A proline near the start of the target chain presents its nonpolar ring at the binding site, alongside a helix bearing both greasy and acidic side chains. The target is an acetyltransferase from Arsenophonus, possibly a single domain of it, and the binder is an 88-residue miniprotein. All structures here are predictions, and every outcome comes from scoring their interfaces rather than from an experiment.

Target: MLVRLALPTEAEKLVNIERSAATLFRQIPELAWVADEQGKSVNQHLEFIVDGDCWVAVEEQQLVGFIEVEVMDKALHIWELSVDSRWQRRGIGQSLLQQAIIQAKQLNCDHVTLTTFRDVAWNGAYYQKLGFTIIPAEKLTLPLQAILKREVAYGFIASSRCAMQYTV

Starting binder: QVTRERVLENLFAVADVFARRLAEEYKAKGAVPIDASALASELKAAIAASGDPAGVLTRFFSKYGDFTATRRERLERMVRRLREEEEQ

The two are predicted to dock like this:
Amino acid sequence: MLVRLALPTEAEKLVNIERSAATLFRQIPELAWVADEQGKSVNQHLEFIVDGDCWVAVEEQQLVGFIEVEVMDKALHIWELSVDSRWQRRGIGQSLLQQAIIQAKQLNCDHVTLTTFRDVAWNGAYYQKLGFTIIPAEKLTLPLQAILKREVAYGFIASSRCAMQYTV
Amino acid sequence: QVTRERVLENLFAVADVFARRLAEEYKAKGAVPIDASALASELKAAIAASGDPAGVLTRFFSKYGDFTATRRERLERMVRRLREEEEQ
């Protein structure tokens, strides 16, 4: 398995990986609608790729996962971590997270952050096993508060979402 | 050859992003509108005709001094990476 920066021509493949990963939500009745939502467009992935903010995992000469990040003050925020549904449970997500932690160290960030479904096995519980902790509401930074607010405006149930951090 | 064609396709994608970002900045500043699609097409034609495709892009970035310096630096870094990949 190789983890490297994405190339601009790979953006369409990321659309496909994102859709594949979202199909896992069909297993949860109240979240099955997530599997049918349109993810990021090719152009939205290109924005991350050309800025050097997207890493891909390559296995058997094919893209099997990606992670998209953005620096927010002293945190490196993970916007998306997706692994193809056929490649689950092979440490690909962990390898992509490790690359984000390496990048956060190189950028002198204090934390790696994300927002996720608190009570979904491949979300909150997964990140906790990898050393992320839930950020209490009173300790949320303004950028994280804004992200969670936008998720609610989009249609997410506020009590189902949380922000998490890994201390670098 | 195959490597050159792959590098050109990646540079075309960078040109598309540049043209879109420049048009957005001009619109935000109230400047004369830029047709992002037309600019991207001119850039791609210049890139395809050049013996130094990456150089065409970096010179074009410099031509638009109004373009936000941080966003320009990131595009230049991607172009540099694509040039280095071709050399390998």
């Amino acid at each position: 398995m190789l983890v490297r920066l994405a190339l601009p021509t790979e953006a369409e493949k990321l659309v496909n990986i994102e859709r594949s990963a979202a199909t896992l939500f069909r297993q949860i009745p109240e979240l099955a609608w997530v599997a049918d939502e349109q993810g990021k467009s090719v152009n939205q992935h290109l924005e991350f790729i050309v800025d050097g903010d997207c890493w891909v995992a390559v296995e058997e000469q094919q893209l099997v996962g990606f992670i998209e990040v953005e620096v927010m003050d002293k945190a490196l925020h993970i916007w998306e971590l997706s692994v193809d549904s056929r490649w689950q449970r092979r440490g690909i997500g962990q390898s992509l997270l490790q690359q984000a932690i390496i990048q956060a160290k190189q950028l002198n960030c204090d934390h790696v952050t994300l927002t996720t479904f608190r009570d979904v096995a491949w979300n909150g519980a997964y990140y906790q096993k990898l050393g992320f902790t839930i950020i209490p509401a009173e300790k949320l930074t303004l950028p994280l508060q804004a992200i969670l607010k936008r998720e609610v405006a989009y249609g997410f149930i506020a009590s189902s979402r949380c922000a998490m951090q890994y201390t670098v | 050859q195959v490597t050159r064609e792959r590098v050109l396709e990646n540079l075309f994608a960078v040109a598309d992003v540049f043209a879109r970002r420049l048009a957005e900045e001009y619109k935000a500043k109230g400047a004369v509108p830029i047709d992002a699609s037309a600019l991207a097409s001119e850039l791609k034609a210049a890139i395809a005709a050049s013996g130094d495709p990456a150089g065409v892009l970096t010179r074009f970035f410099s031509k638009y001094g109004d373009f936000t310096a941080t966003r320009r630096e990131r595009l230049e870094r991607m172009v540099r990476r694509l040039r280095e990949e071709e050399e390998q």

The binder approaches mainly with helices 1 and 4, facing the target's Arg4 to Thr9 (including that proline, Pro8) and Asn43 to Asp53. Each variant is compared with the template, the best design so far. Mutations always refer to the binder.

## Glutamate at 78

What does M78E do in helix 4? The variant is far inferior by the score. The binder's Met78 lies against the target's Pro8, Ile49 and Val50, whereas the glutamate version cannot be placed reliably. A charge is probably costly to bury in this nonpolar patch.

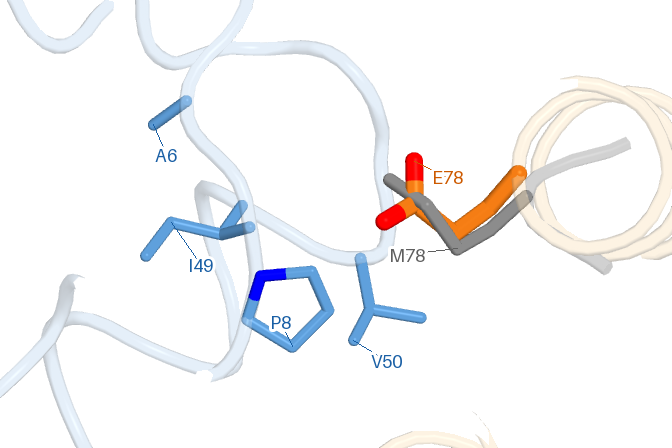
M78E near the target's Pro8, Ile49 and Val50, with the old side chain gray, the new one orange and target residues blue. Only one of the repeated predictions is pictured each time, with dashes for its possible hydrogen bonds; the text goes by what most predictions agree on, which may be fewer bonds.

## Alanine at 50

How does the loop mutation S50A fare? Predicted binding is essentially unchanged. Neither serine nor alanine here keeps in touch with the target. The binder's Ala13 loses contact with the target's Pro8, at no evident cost.

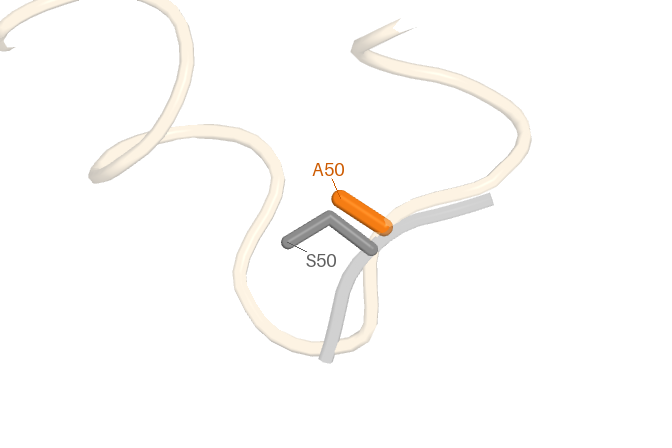
S50A, with no target residue close enough to draw.

## Lysine at 21

Can lysine stand in for arginine in helix 1, as R21K? Predicted binding is greatly reduced. The binder's Arg21 forms salt bridges with the target's Glu47 and Asp51, while lysine reaches only Glu47. Arginine's broad, forked tip is probably better at spanning both acids. Elsewhere, the binder's Ala13 and Arg20 stop resting against the target's Pro8 and Asn43, although its Val14 meets the target's Val50.

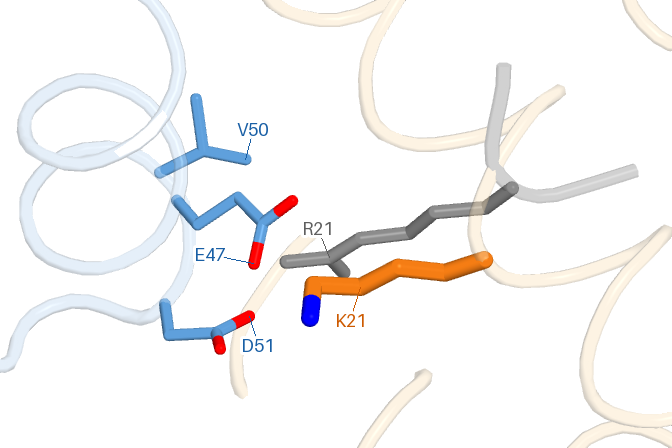
R21K beside the target's Glu47, Val50 and Asp51.

## Methionine at 2

What comes of V2M, in the binder's opening loop? The variant is far superior by the score and becomes the template. Valine makes no lasting contact, but methionine settles against the target's Leu7. Its longer, flexible side chain seems to reach a nonpolar surface that valine cannot.

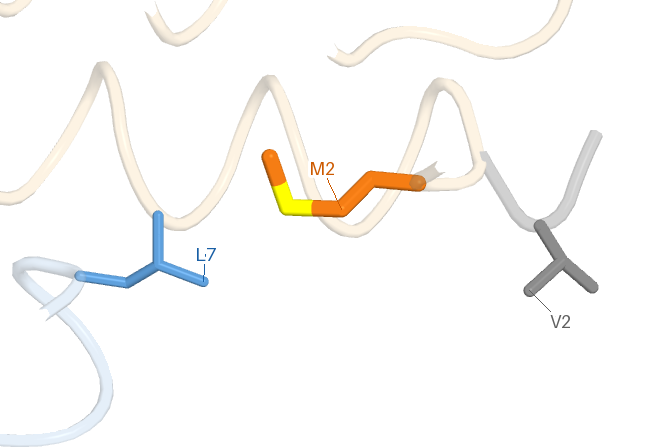
V2M near the target's Leu7, with the old binder laid onto the new pose.

## Lysine at 74

What is the effect of R74K in helix 4? Predicted binding is about the same, so the template stays. The binder's Arg74 leans on the target's Asp51, hydrogen bonds to its backbone and forms a salt bridge with Asp53. Lysine keeps only the side-by-side contact with Asp51. A new salt bridge from the binder's Arg71 to the target's Glu47 may compensate.

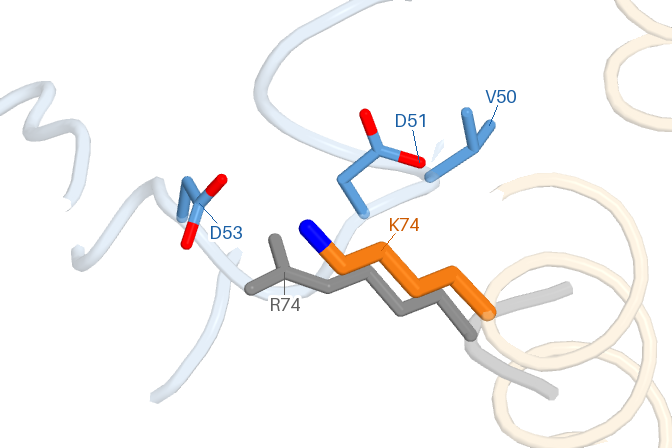
R74K beside the target's Val50, Asp51 and Asp53.

## Aspartate at 78

How does M78D compare with the template? It is much inferior by the score. Methionine's contacts with the target's Pro8, Ile49 and Val50 give way to a complex with no trustworthy arrangement. Aspartate is short as well as charged, so it likely covers this patch poorly.

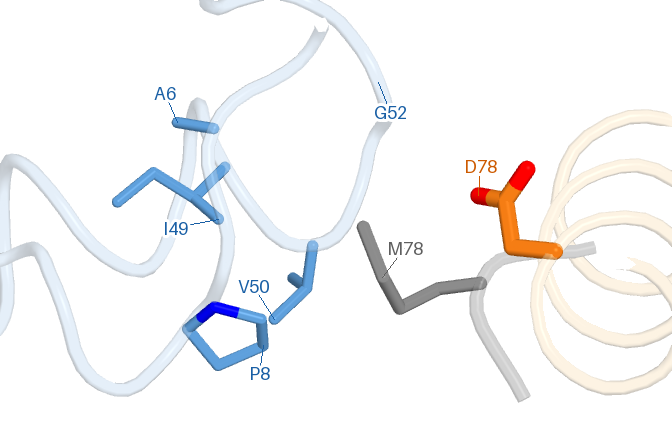
M78D near the target's Pro8, Ile49 and Val50, with the variant laid onto the earlier design's pose.

## Glutamate at 78 with Met2

What does M78E do now that the binder carries Met2? Predicted binding is again sharply reduced. Glutamate holds none of methionine's contacts, the binder shifts, and its Arg81 loses a hydrogen bond to the backbone of the target's Leu5. All the acidic variants at 78 suggest that this nonpolar contact helps to seat the binder.

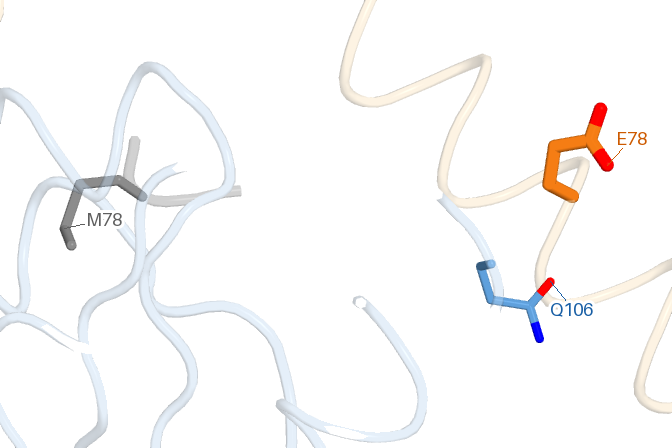
M78E near the target's Gln106, with the old binder laid onto the new pose.

## Glutamine at 2

Does M2Q change the picture? The variant is inferior by the score. Glutamine is about as long as methionine but has a polar tip, and the contact with the target's Leu7 disappears. Taken with valine, this suggests that the position needs both reach and nonpolar character.

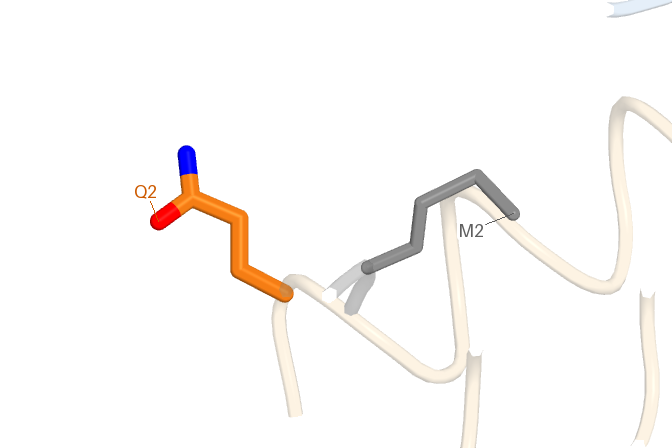
M2Q, with the old binder laid onto the new pose and no target residue close enough to draw.

## Valine at 21

What happens with R21V? Predicted binding is reduced. In this template, Arg21 bridges the target's Glu47 and Asp51 and also hydrogen bonds to the Glu47 backbone. Short, uncharged valine does none of this. The binder's Arg71 and Arg74 pick up salt bridges with Asp51, which may soften the loss.

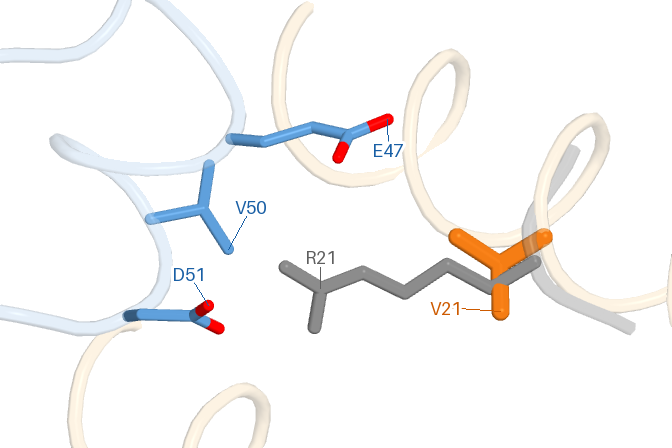
R21V beside the target's Glu47, Val50 and Asp51.

## Glycine at 81

What follows when R81G removes a side chain from helix 4? The variant is level with the template by the score and is not kept. Arg81 rests against the target's Leu5 and hydrogen bonds to the backbone of Leu5 and Ala6, all of which glycine gives up. However, Arg81 also sits near the target's positive Arg4, so relief from repulsion may balance the loss.

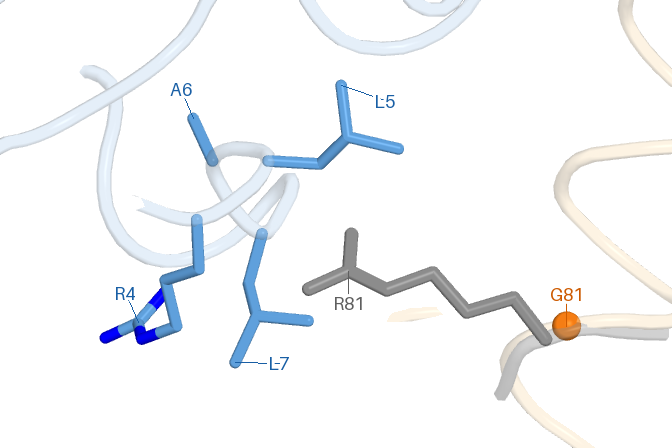
R81G beside the target's Arg4, Leu5, Ala6 and Leu7.

## Proline at 65

How does G65P, in a binder loop, turn out? Predicted binding is improved, and this variant becomes the template, carrying Met2 and Pro65. Neither glycine nor proline stays in contact with the target, so the contacts do not explain the gain. Proline restricts the backbone and might steady the loop ahead of helix 4.

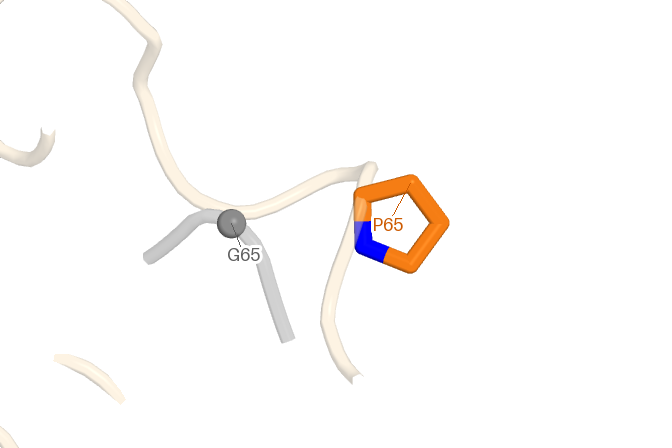
G65P, with no target residue close enough to draw.

## Lysine at 74 with Pro65

What does R74K do in the new template? Predicted binding is once more about unchanged. Lysine still touches the target's Asp51 but gives up the backbone hydrogen bond and the Asp53 salt bridge, and the binder's Ala13 leaves the target's Leu46. No new contact compensates this time, so those particular arginine interactions appear dispensable.

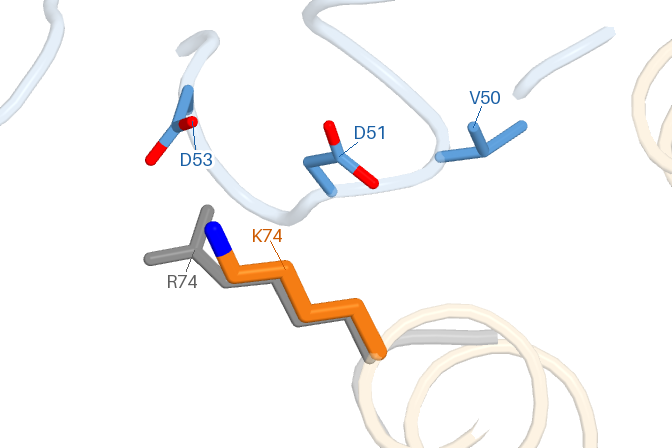
R74K near the target's Val50, Asp51 and Asp53.

## Glutamate at 74

And if R74E reverses the charge? The variant is far inferior by the score. Glutamate loses the same interactions as lysine does, including the binder's Ala13 contact with the target's Leu46, but it also puts a negative charge against the target's Asp51. The comparison points to charge as the deciding property here.

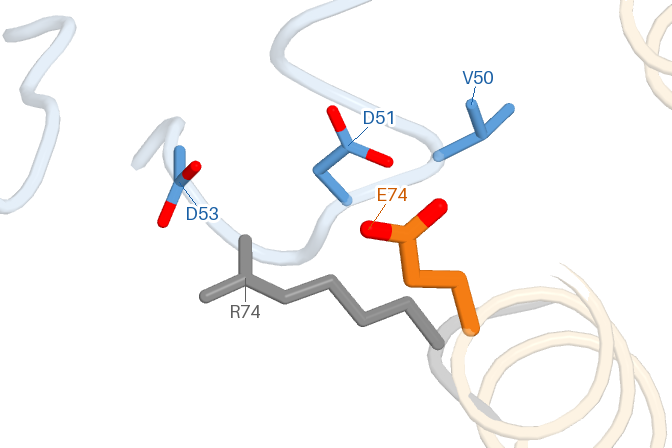
R74E beside the target's Val50, Asp51 and Asp53.

## Glutamine at 21

How does the neutral, polar R21Q perform? Predicted binding is reduced. Glutamine only grazes the target's Glu47, and both of Arg21's salt bridges are gone. The binder's Glu24 comes near the like-charged Glu47, and its Arg74 loses the bonds to the target's Asp51 backbone and Asp53. Meanwhile, the binder's Arg20 gains a hydrogen bond to the target's Asn43, and its Ala13 trades Leu46 for Pro8.

None of the replacements at 21 engages both acids, which probably explains why each falls short. The contacts do not clearly show why lysine costs more than the neutral residues, though it is tested on an earlier template.

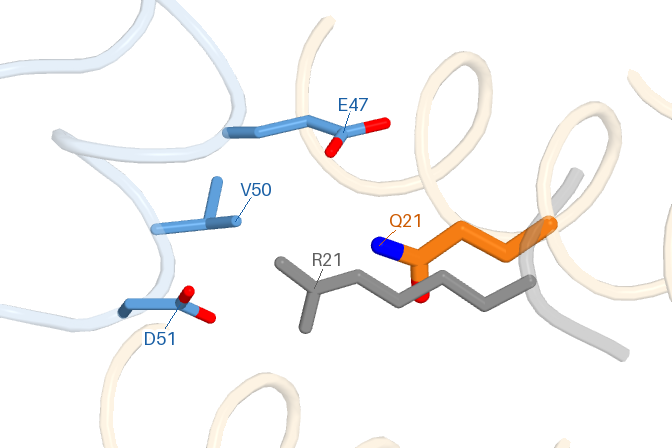
R21Q beside the target's Glu47, Val50 and Asp51.

## Lysine at 9

What does the charge reversal E9K do in helix 1? Predicted binding holds roughly steady. Both glutamate and lysine merely brush the target's Thr9, which is uncharged and offers little reason to prefer either.

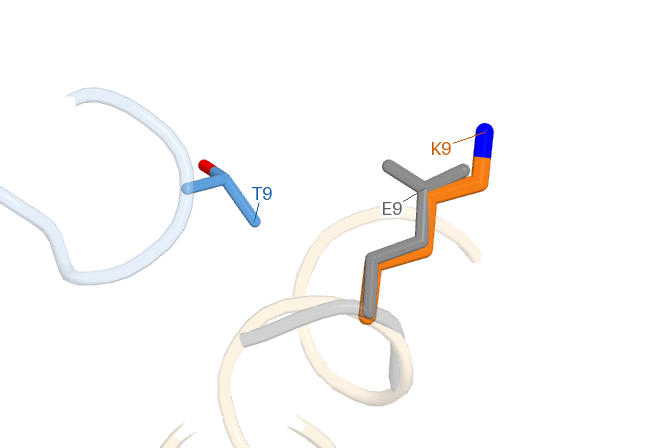
E9K beside the target's Thr9.

## Glutamate at 59

What about R59E in helix 3? The variant is comparable to the template by the score. Neither side chain engages the target, which likely explains why the change of charge passes with little effect.

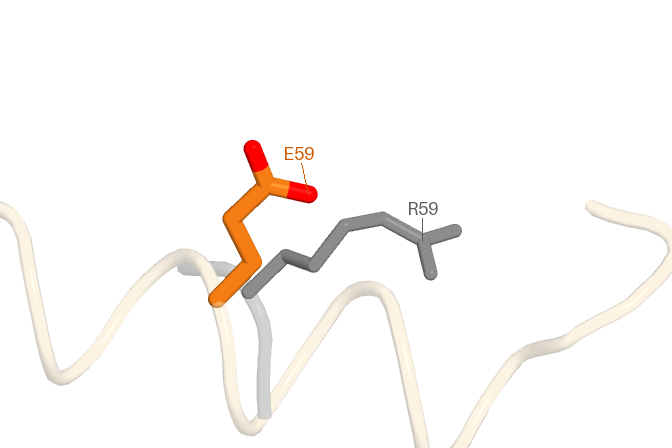
R59E, with no target residue close enough to draw.

## Arginine at 10

How does N10R play out in helix 1? Predicted binding is greatly reduced. The binder's Asn10 fits against the target's Pro8 and Thr9, hydrogen bonding to both the side chain and the backbone of Thr9. Arginine touches Thr9 but makes neither bond, perhaps because its polar tip lies too far out. The binder's Met2 also loses the target's Leu7, while its Leu82 gains a contact with Pro8.

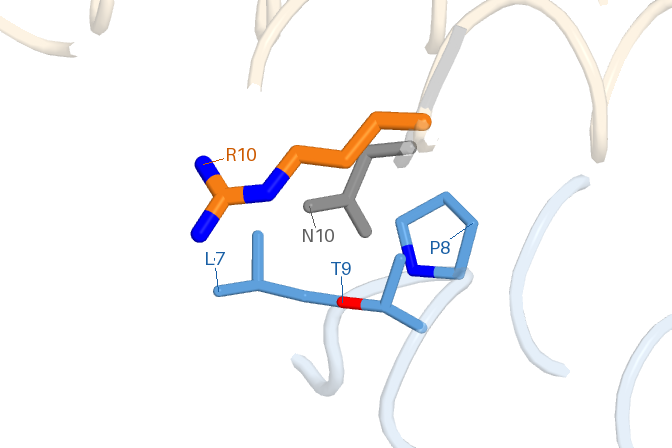
N10R beside the target's Leu7, Pro8 and Thr9.

## Glycine at 10

What is the result of N10G? The variant is far inferior by the score. Glycine only skims the target's Pro8 and Thr9, and the hydrogen bonds vanish. The binder's Leu82 again meets Pro8, while its Met2 and Val17 lose the target's Leu7 and Leu46. Since both a larger and a smaller residue fall short, asparagine's close polar fit seems to be what counts.

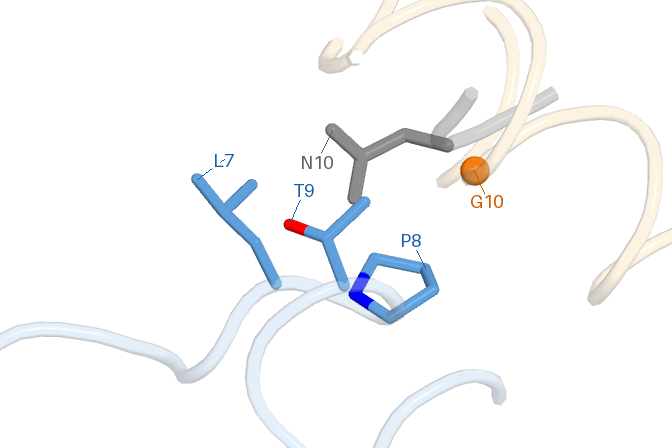
N10G beside the target's Leu7, Pro8 and Thr9.

## What the target wants

The best design overall is the starting binder with V2M+G65P. It is far superior to the start by the score, and its interface is predicted with confidence.

Final binder: QMTRERVLENLFAVADVFARRLAEEYKAKGAVPIDASALASELKAAIAASGDPAGVLTRFFSKYPDFTATRRERLERMVRRLREEEEQ

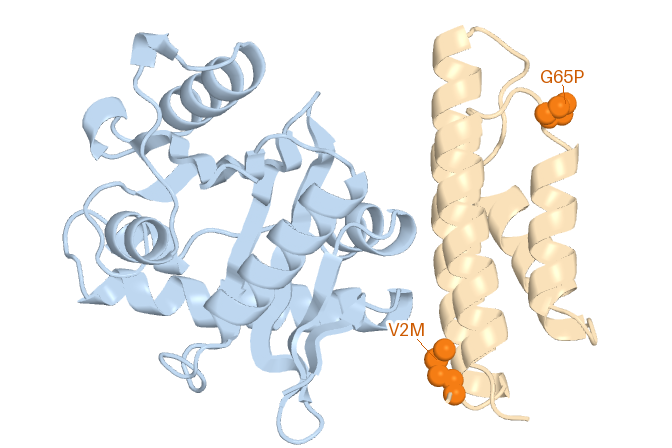
The final complex, with the target pale blue, the binder pale orange and the side chains that differ from the start as orange spheres.

The predictions favor nonpolar contacts framed by well-placed polar ones. The binder's Met78 covers the target's Pro8, Ile49 and Val50, and a long nonpolar side chain at binder position 2 reaches Leu7. The binder's Ala13, Val17 and Leu75 add cover over the target's Leu46 and Val50, and its Arg20 pairs with Glu47, though these positions are untested.

Among polar residues, the predictions favor asparagine at binder position 10 for the target's Thr9, arginine at 21 to span Glu47 and Asp51, and either arginine or lysine at 74 beside Asp51. Proline is preferred to glycine at 65, away from the interface. Binder positions 9, 50, 59 and 81 tolerate the substitutions tried. For predicted binding, the changes to avoid are acids at 74 or 78, a polar tip or short side chain at 2, and replacements that break the interactions of Asn10 or Arg21.